User: What surface does this nanobody cover on its target, the UPF0102 protein DU000_09750 from Pseudomonadota?

Target: MPAEHLTRGAAAEAAARAHLETHGLRWVASNVRYRHGELDLIMQQHDTLVFVEVRYRQSARYGGAIASVTPAKQARVRAAAAAYLQAQSAYQSMPCRFDVVAITGNDIEWLTGAF

Starting nanobody: QVQLQESGGGLVQAGGSLRLSCAASGSIADVDFLTWYRQAPGKQREWVATMLSGGKTYYASSVEGRFTLSRDNAKNTVYLQMNSLKPEDTAVYYCNLLKDGKSYWGQGTQVTVSS

In silico complex, binder last:
Amino acid sequence: MPAEHLTRGAAAEAAARAHLETHGLRWVASNVRYRHGELDLIMQQHDTLVFVEVRYRQSARYGGAIASVTPAKQARVRAAAAAYLQAQSAYQSMPCRFDVVAITGNDIEWLTGAF
Amino acid sequence: QVQLQESGGGLVQAGGSLRLSCAASGSIADVDFLTWYRQAPGKQREWVATMLSGGKTYYASSVEGRFTLSRDNAKNTVYLQMNSLKPEDTAVYYCNLLKDGKSYWGQGTQVTVSS
Repeated sequence: MPAEHLTRGAAAEAAARAHLETHGLRWVASNVRYRHGELDLIMQQHDTLVFVEVRYRQSARYGGAIASVTPAKQARVRAAAAAYLQAQSAYQSMPCRFDVVAITGNDIEWLTGAF
Repeated sequence: QVQLQESGGGLVQAGGSLRLSCAASGSIADVDFLTWYRQAPGKQREWVATMLSGGKTYYASSVEGRFTLSRDNAKNTVYLQMNSLKPEDTAVYYCNLLKDGKSYWGQGTQVTVSS
């Protein structure tokens, strides 16, 4: 059987990546894991490094998509992003941003600067 | 619970076409994602295409415009039409369904594209 880490979110993350690429973002990395957190998708838009949290089955309402990324999850994502920047000298001085991509049924909703 | 069986792979010359099928033992009408992955020898498994529950499709940039994902709910079957095949498309192709939070995988079907 294929590796377990690809079972739940892999299709959603791939669709989110493809969606963002159609909007001109360049893929940097996926599924970057640290002890205290994980980064689903890392993209670059112009001179900004964009850390993307991908959500599936959440409400299409803005409050629903943002609320589903809890403060604890946001803290873990920020910690993972800091670790990534520390390890990647090419990106250390680059502005960064945290986005959410929410997939509900047939729609993809991209919330820039969501946290 | 849901069994998946891929078929339709084989040996084909570059420029040729194949249609892969993925037959499910149960209904696919209500699945969350329908996805194809592929894995070439010595490489990590690569996302190919995903259909959302509402029918919207996304493709990896390497196959965009050449591959078409579709389904027949009456036959509980997912299809991947592969046109203009290249040697780089050589891989084992895997069907995946995400249903009710669970991921289901087929055994894979070999596609070999000769120059």

Reply: It covers an alanine-rich helix near the target's N-terminus, the neighboring strand residues Tyr56 and Ile108, and the loop around Asn106. The nanobody's CDR1 and CDR2 meet this surface, with framework residues Arg45 and Trp47 alongside. Numbering is sequential along each chain, not an antibody scheme. Every structure and outcome here is computed rather than measured, so any verdict on binding rests on how a predicted interface is rated.

User: With that nanobody as the baseline, what does L52Y/G54N do in CDR2?

Reply: The pair is predicted to be very harmful. Binder Leu52 originally rests against target Ile103 and Asn106, while Gly54 grazes Gly105 and Asn106. The mutant has no reliable placement on the target. Crowding by tyrosine is plausible, but neither replacement is isolated.

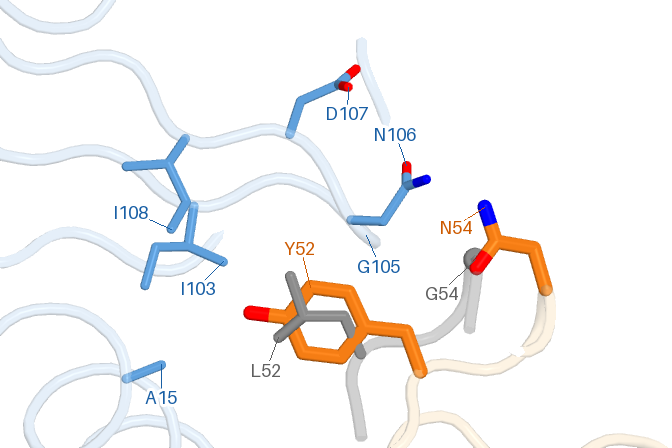
L52Y/G54N near target Ile103, Gly105 and Asn106, with old side chains gray, new ones orange and target residues blue. Here and below, any dashes link polar atoms that lie close in one sampled model; the text goes by what most predictions agree on, which may be fewer bonds.

User: What about G54L/L98E?

Reply: This combination is computed to be favorable and becomes the baseline. Binder Leu54 lies against target Asn106 and makes a backbone hydrogen bond to it, where glycine hardly reached. In CDR3, Glu98 trades leucine's faint contact with target Arg8 for faint ones with Thr7, Gly9 and Ala11. Binder Leu52 also shifts from target Ile103 to Ile108. Better coverage of the loop may help, though the credit cannot be divided.

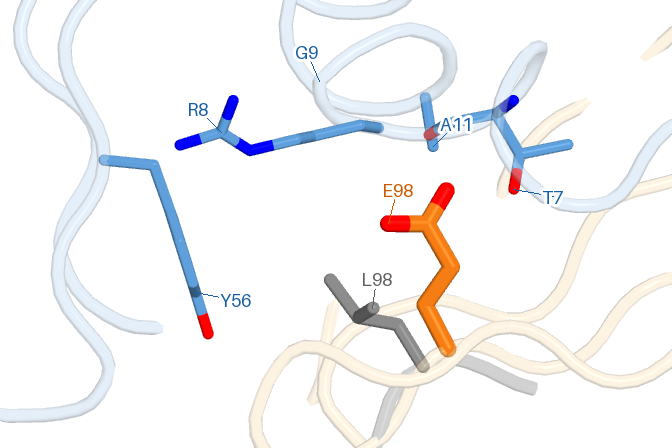
L98E with target Thr7, Arg8, Gly9 and Ala11.

User: And Y58M, in CDR2?

Reply: Methionine is predicted to be very helpful, and the baseline now includes it. The binder's tyrosine contacts target Ala15, Ala18, His19 and Ile108, with a hydrogen bond to His19. Methionine keeps those neighbors without the bond. A flexible, nonpolar chain probably fits this spot between helix and strand better than a rigid ring.

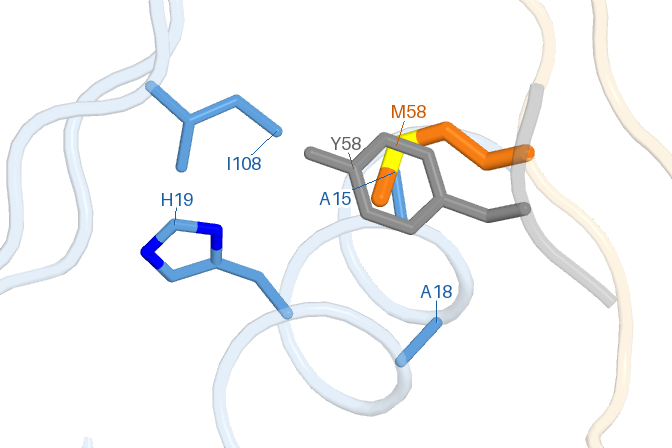
Y58M among target Ala15, Ala18, His19 and Ile108.

User: How does L52K fare?

Reply: It is computed to be strongly unfavorable. Binder Leu52 nestles against target Asn106 and Ile108, whereas the lysine mutant cannot be positioned with confidence. The likely cost is putting a charge where a compact hydrocarbon suits the surface.

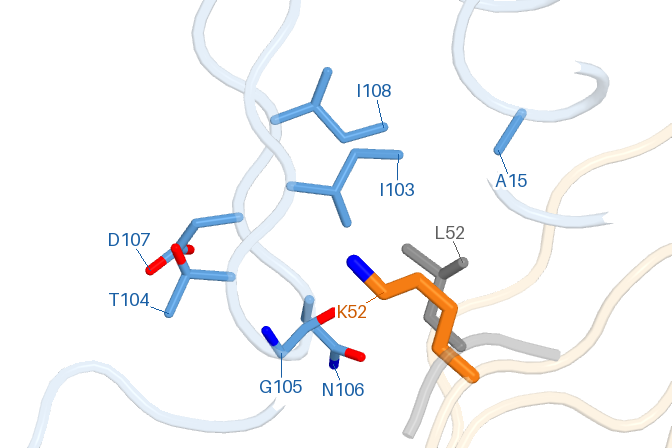
L52K overlaid on the earlier design's pose, near target Ile103, Asn106 and Ile108.

User: What happens with G55P/S103G?

Reply: Together they are predicted to be very harmful. Binder Gly55 makes a backbone hydrogen bond to target Asn106, and Ser103 in CDR3 has no lasting contact. The mutant's binding mode is uncertain. Proline restricts the backbone and lacks an amide hydrogen, so it could disrupt the CDR2 turn, but its effect is not separated from the other replacement.

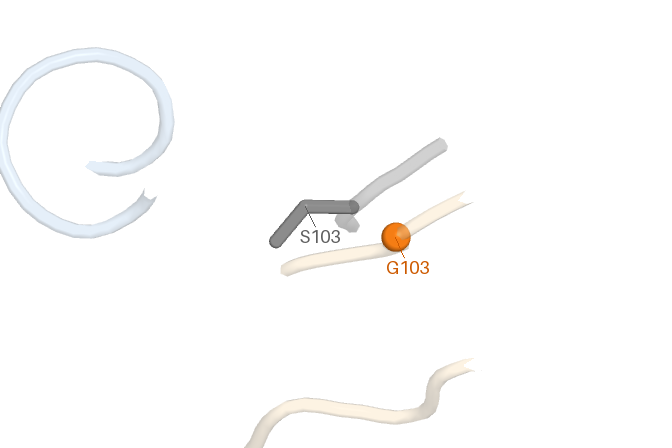
S103G, with no target residue near enough to draw.

User: What about F33Y in CDR1?

Reply: The added hydroxyl is computed to be highly unfavorable. Both rings sit against target Ala11, Ala12 and Tyr56, so the contacts do not explain the drop. Perhaps this largely nonpolar site offers the hydroxyl neither room nor a partner.

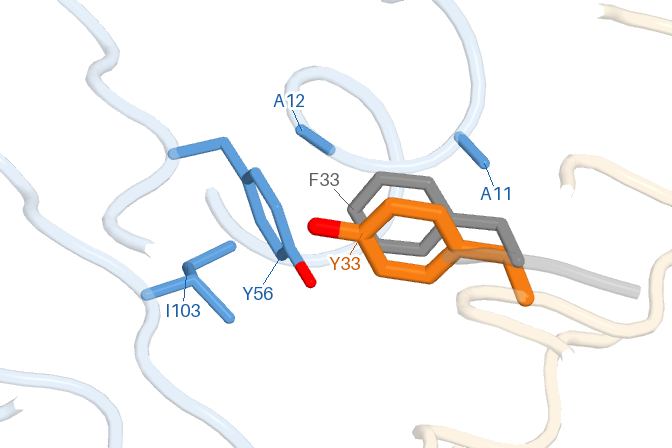
F33Y with target Ala11, Ala12, Tyr56 and Ile103.

User: And V31L/D32Y, in the same loop?

Reply: This mutant is computed to be strongly unfavorable. Binder Asp32 lies against target Tyr56 and hydrogen-bonds to it and to Gln58. Tyrosine gives that up for contact with target Arg57, while Leu31 loses valine's slight touch on Gln58. The missing hydrogen bonds are the likeliest cause, though both positions change at once.

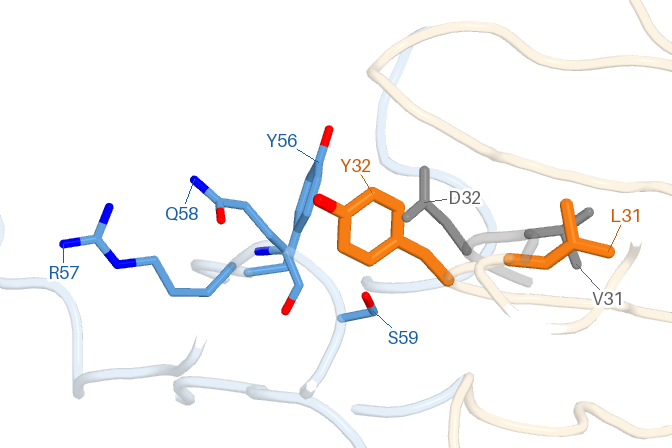
V31L/D32Y beside target Tyr56, Arg57 and Gln58.

User: How does M58F compare with the baseline?

Reply: Phenylalanine is predicted to be very harmful. It retains target Ala15, Ala18 and Ile108 but loses His19. Elsewhere, binder Leu52 leaves target Ile108, Leu54 leaves Gly105, and Glu98 loses a hydrogen bond to the Ala11 backbone. Since tyrosine also trails methionine, a ring here may unsettle the wider interface, with or without a hydroxyl.

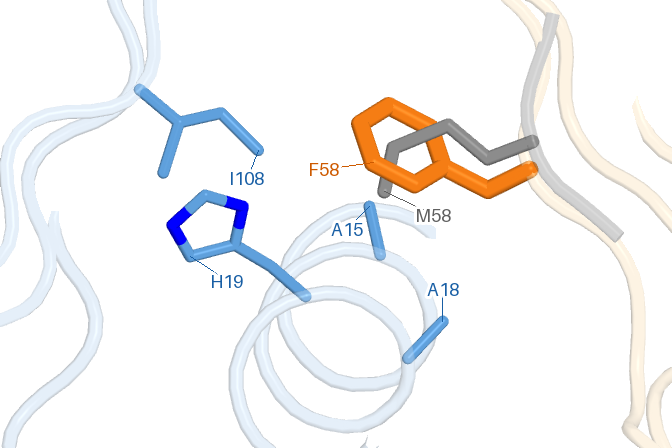
M58F among target Ala15, Ala18, His19 and Ile108.

User: What does S103T do?

Reply: It is predicted to be harmless, with no real gain, so serine stays. The binder's serine has no persistent partner, and threonine only brushes target Thr7 and Arg8. The extra methyl presumably buries too little surface to matter.

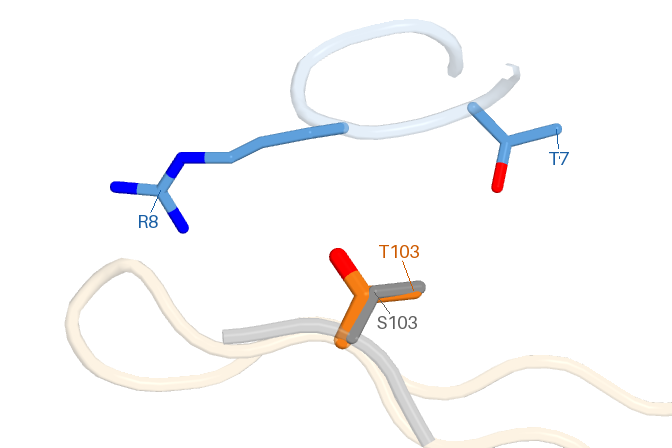
S103T near target Thr7 and Arg8.

User: And D30S in CDR1?

Reply: The computed effect is neutral, leaving the baseline unchanged. Binder Asp30 skims target Gln58, while serine makes a backbone hydrogen bond to it. Meanwhile, framework Tyr94 and Trp105 lose contact with target Pro2. These shifts may cancel, or each may count for little.

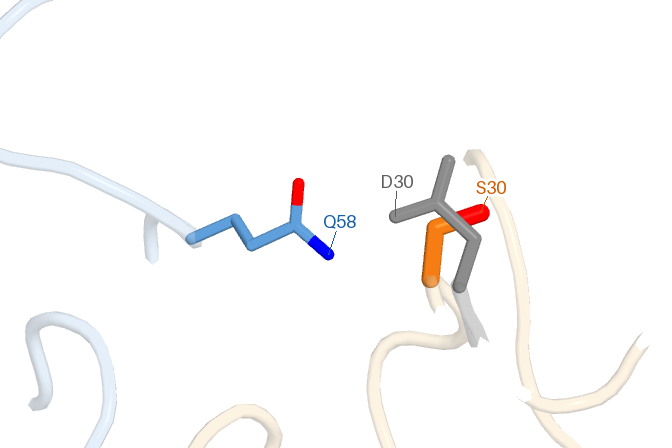
D30S beside target Gln58.

User: What about G101H in CDR3?

Reply: Histidine is predicted to be harmless but no better, and it is not kept. Binder Gly101 just reaches target Arg8, and histidine finds no consistent contact. The position seems to lie outside the working interface.

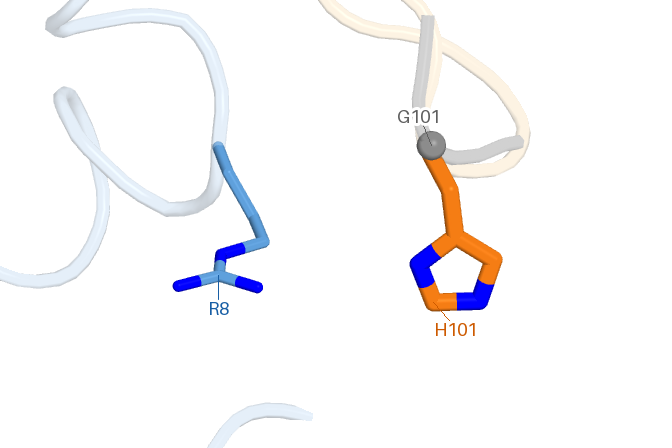
G101H near target Arg8.

User: How does S53Y turn out in CDR2?

Reply: It is computed to be favorable and joins the baseline. The binder's serine only grazes target Tyr56, Gln58, Gly105 and Asn106, while tyrosine settles against Gln58 and Gly105. Binder Glu98 gains contact with target Gly9, although Tyr94 and Trp105 let go of Pro2. The broad ring probably covers loop surface that serine is too short to reach well.

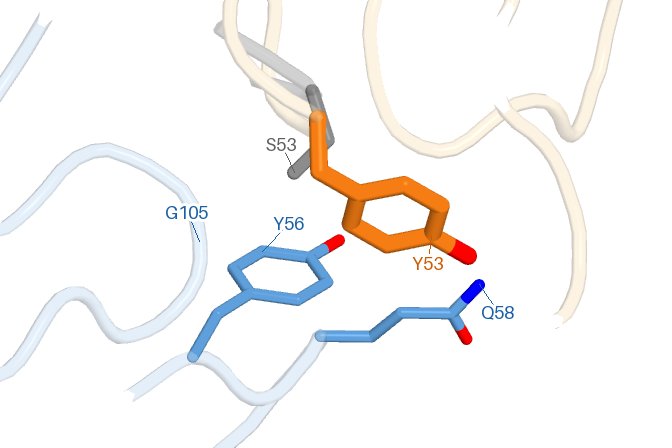
S53Y with target Tyr56, Gln58 and Gly105.

User: What of F33I/G55A?

Reply: These replacements are predicted to be very harmful together. In the baseline, binder Phe33 covers target Ala11, Ala12 and Tyr56, and the Gly55 backbone bonds to Asn106. No dependable arrangement emerges for the mutant. Losing the flat ring, straining the glycine turn, or both could be responsible.

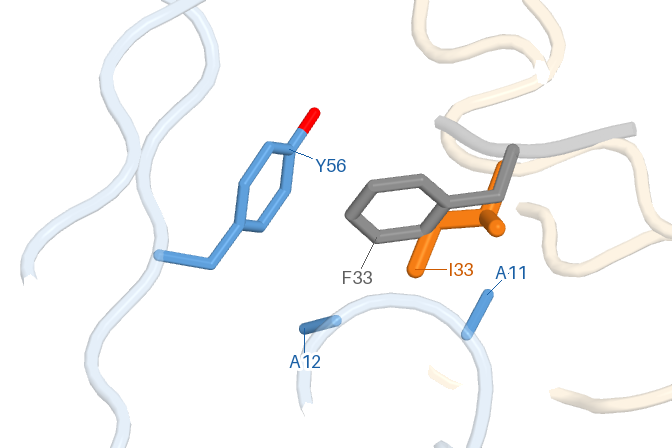
F33I overlaid on the earlier design's pose, with target Ala11, Ala12 and Tyr56.

User: And V31A?

Reply: Trimming this side chain is predicted to be harmless, without benefit, so valine remains. Neither residue holds a contact with the target, which probably explains the tolerance. Binder Glu98 loses its contact with target Gly9 at no evident cost.

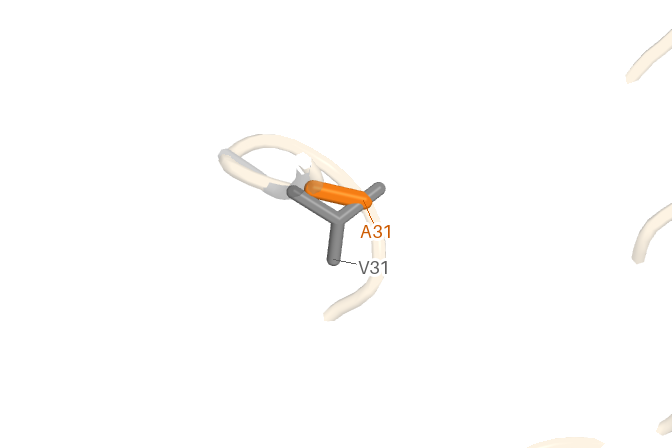
V31A, with no target residue within drawing range.

User: What does D32N/L52H do?

Reply: The pair is computed to be highly unfavorable. Binder Asp32 hydrogen-bonds to target Tyr56 and Gln58, and Leu52 leans on Asn106, but the mutant's placement is unresolved. Asparagine removes a charged acceptor and histidine puts a polar ring in leucine's place, so either could be the cause.

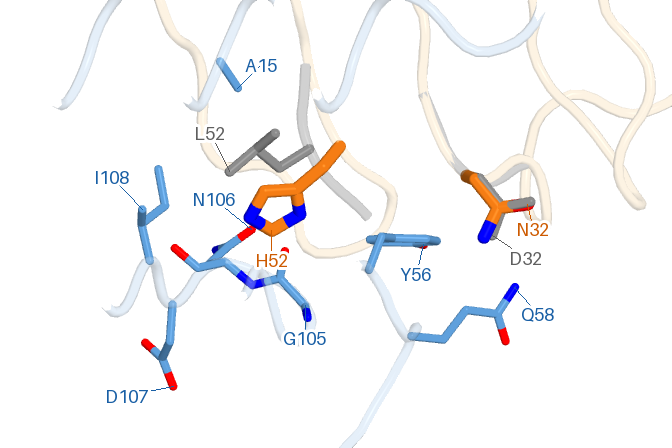
D32N/L52H overlaid on the earlier design's pose, near target Tyr56, Gln58, Asn106 and Ile108.

User: How about D30W/S103N?

Reply: This mutant is computed to be unfavorable. Binder Trp30 makes a backbone hydrogen bond to target Gln58, which aspartate only skims, and Asn103 stays clear of the target as serine does. The contacts leave the decline unexplained. Ser30 makes such a bond without benefit too, suggesting it is worth little.

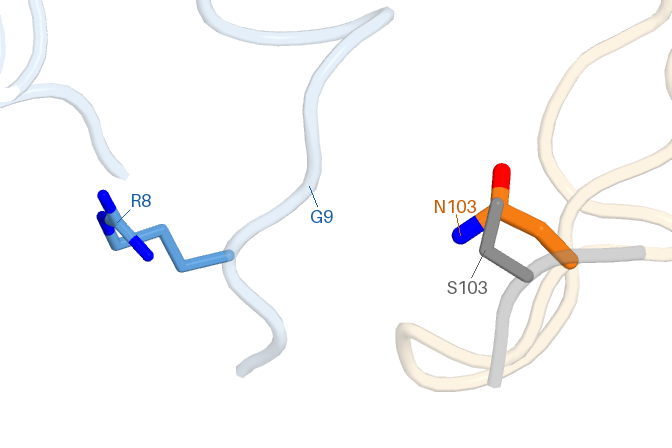
S103N near target Arg8 and Gly9.

User: Which design comes out best overall?

Reply: It carries S53Y/G54L/Y58M/L98E. Its modelled interface is confident, and it is predicted to be far better than the start.

Final nanobody: QVQLQESGGGLVQAGGSLRLSCAASGSIADVDFLTWYRQAPGKQREWVATMLYLGKTMYASSVEGRFTLSRDNAKNTVYLQMNSLKPEDTAVYYCNLEKDGKSYWGQGTQVTVSS

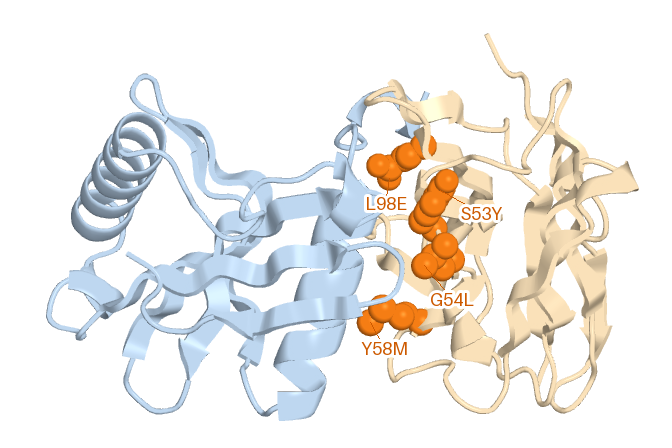
The whole final complex, with the target pale blue, the binder pale orange and side chains that differ from the start as orange spheres.

User: So what does this target want from a binder?

Reply: The predictions favor close nonpolar packing with a few well-placed hydrogen bonds. In CDR1, that means phenylalanine at 33 over target Ala11, Ala12 and Tyr56, and aspartate at 32 bonding to Tyr56 and Gln58. In CDR2, it means leucine at 52, a broad tyrosine at 53 against target Gln58 and Gly105, and flexible methionine at 58 against Ala15 and Ile108. Binder Leu54, Gly55 and Lys56 hold target Asn106 through backbone hydrogen bonds. Binder Glu98 meets the helix at Ala11, though its benefit is known only jointly with Leu54. Framework Arg45, Trp47 and Trp105 add contacts along the target's N-terminal stretch and helix, but their importance is untested.

The clearest things to avoid are lysine at binder position 52, tyrosine at 33 and aromatic rings at 58. Replacing Asp32 or Gly55 also looks risky, although that evidence comes only from paired replacements. Binder positions 30, 31, 101 and 103 tolerate the single replacements tried, with no predicted gain.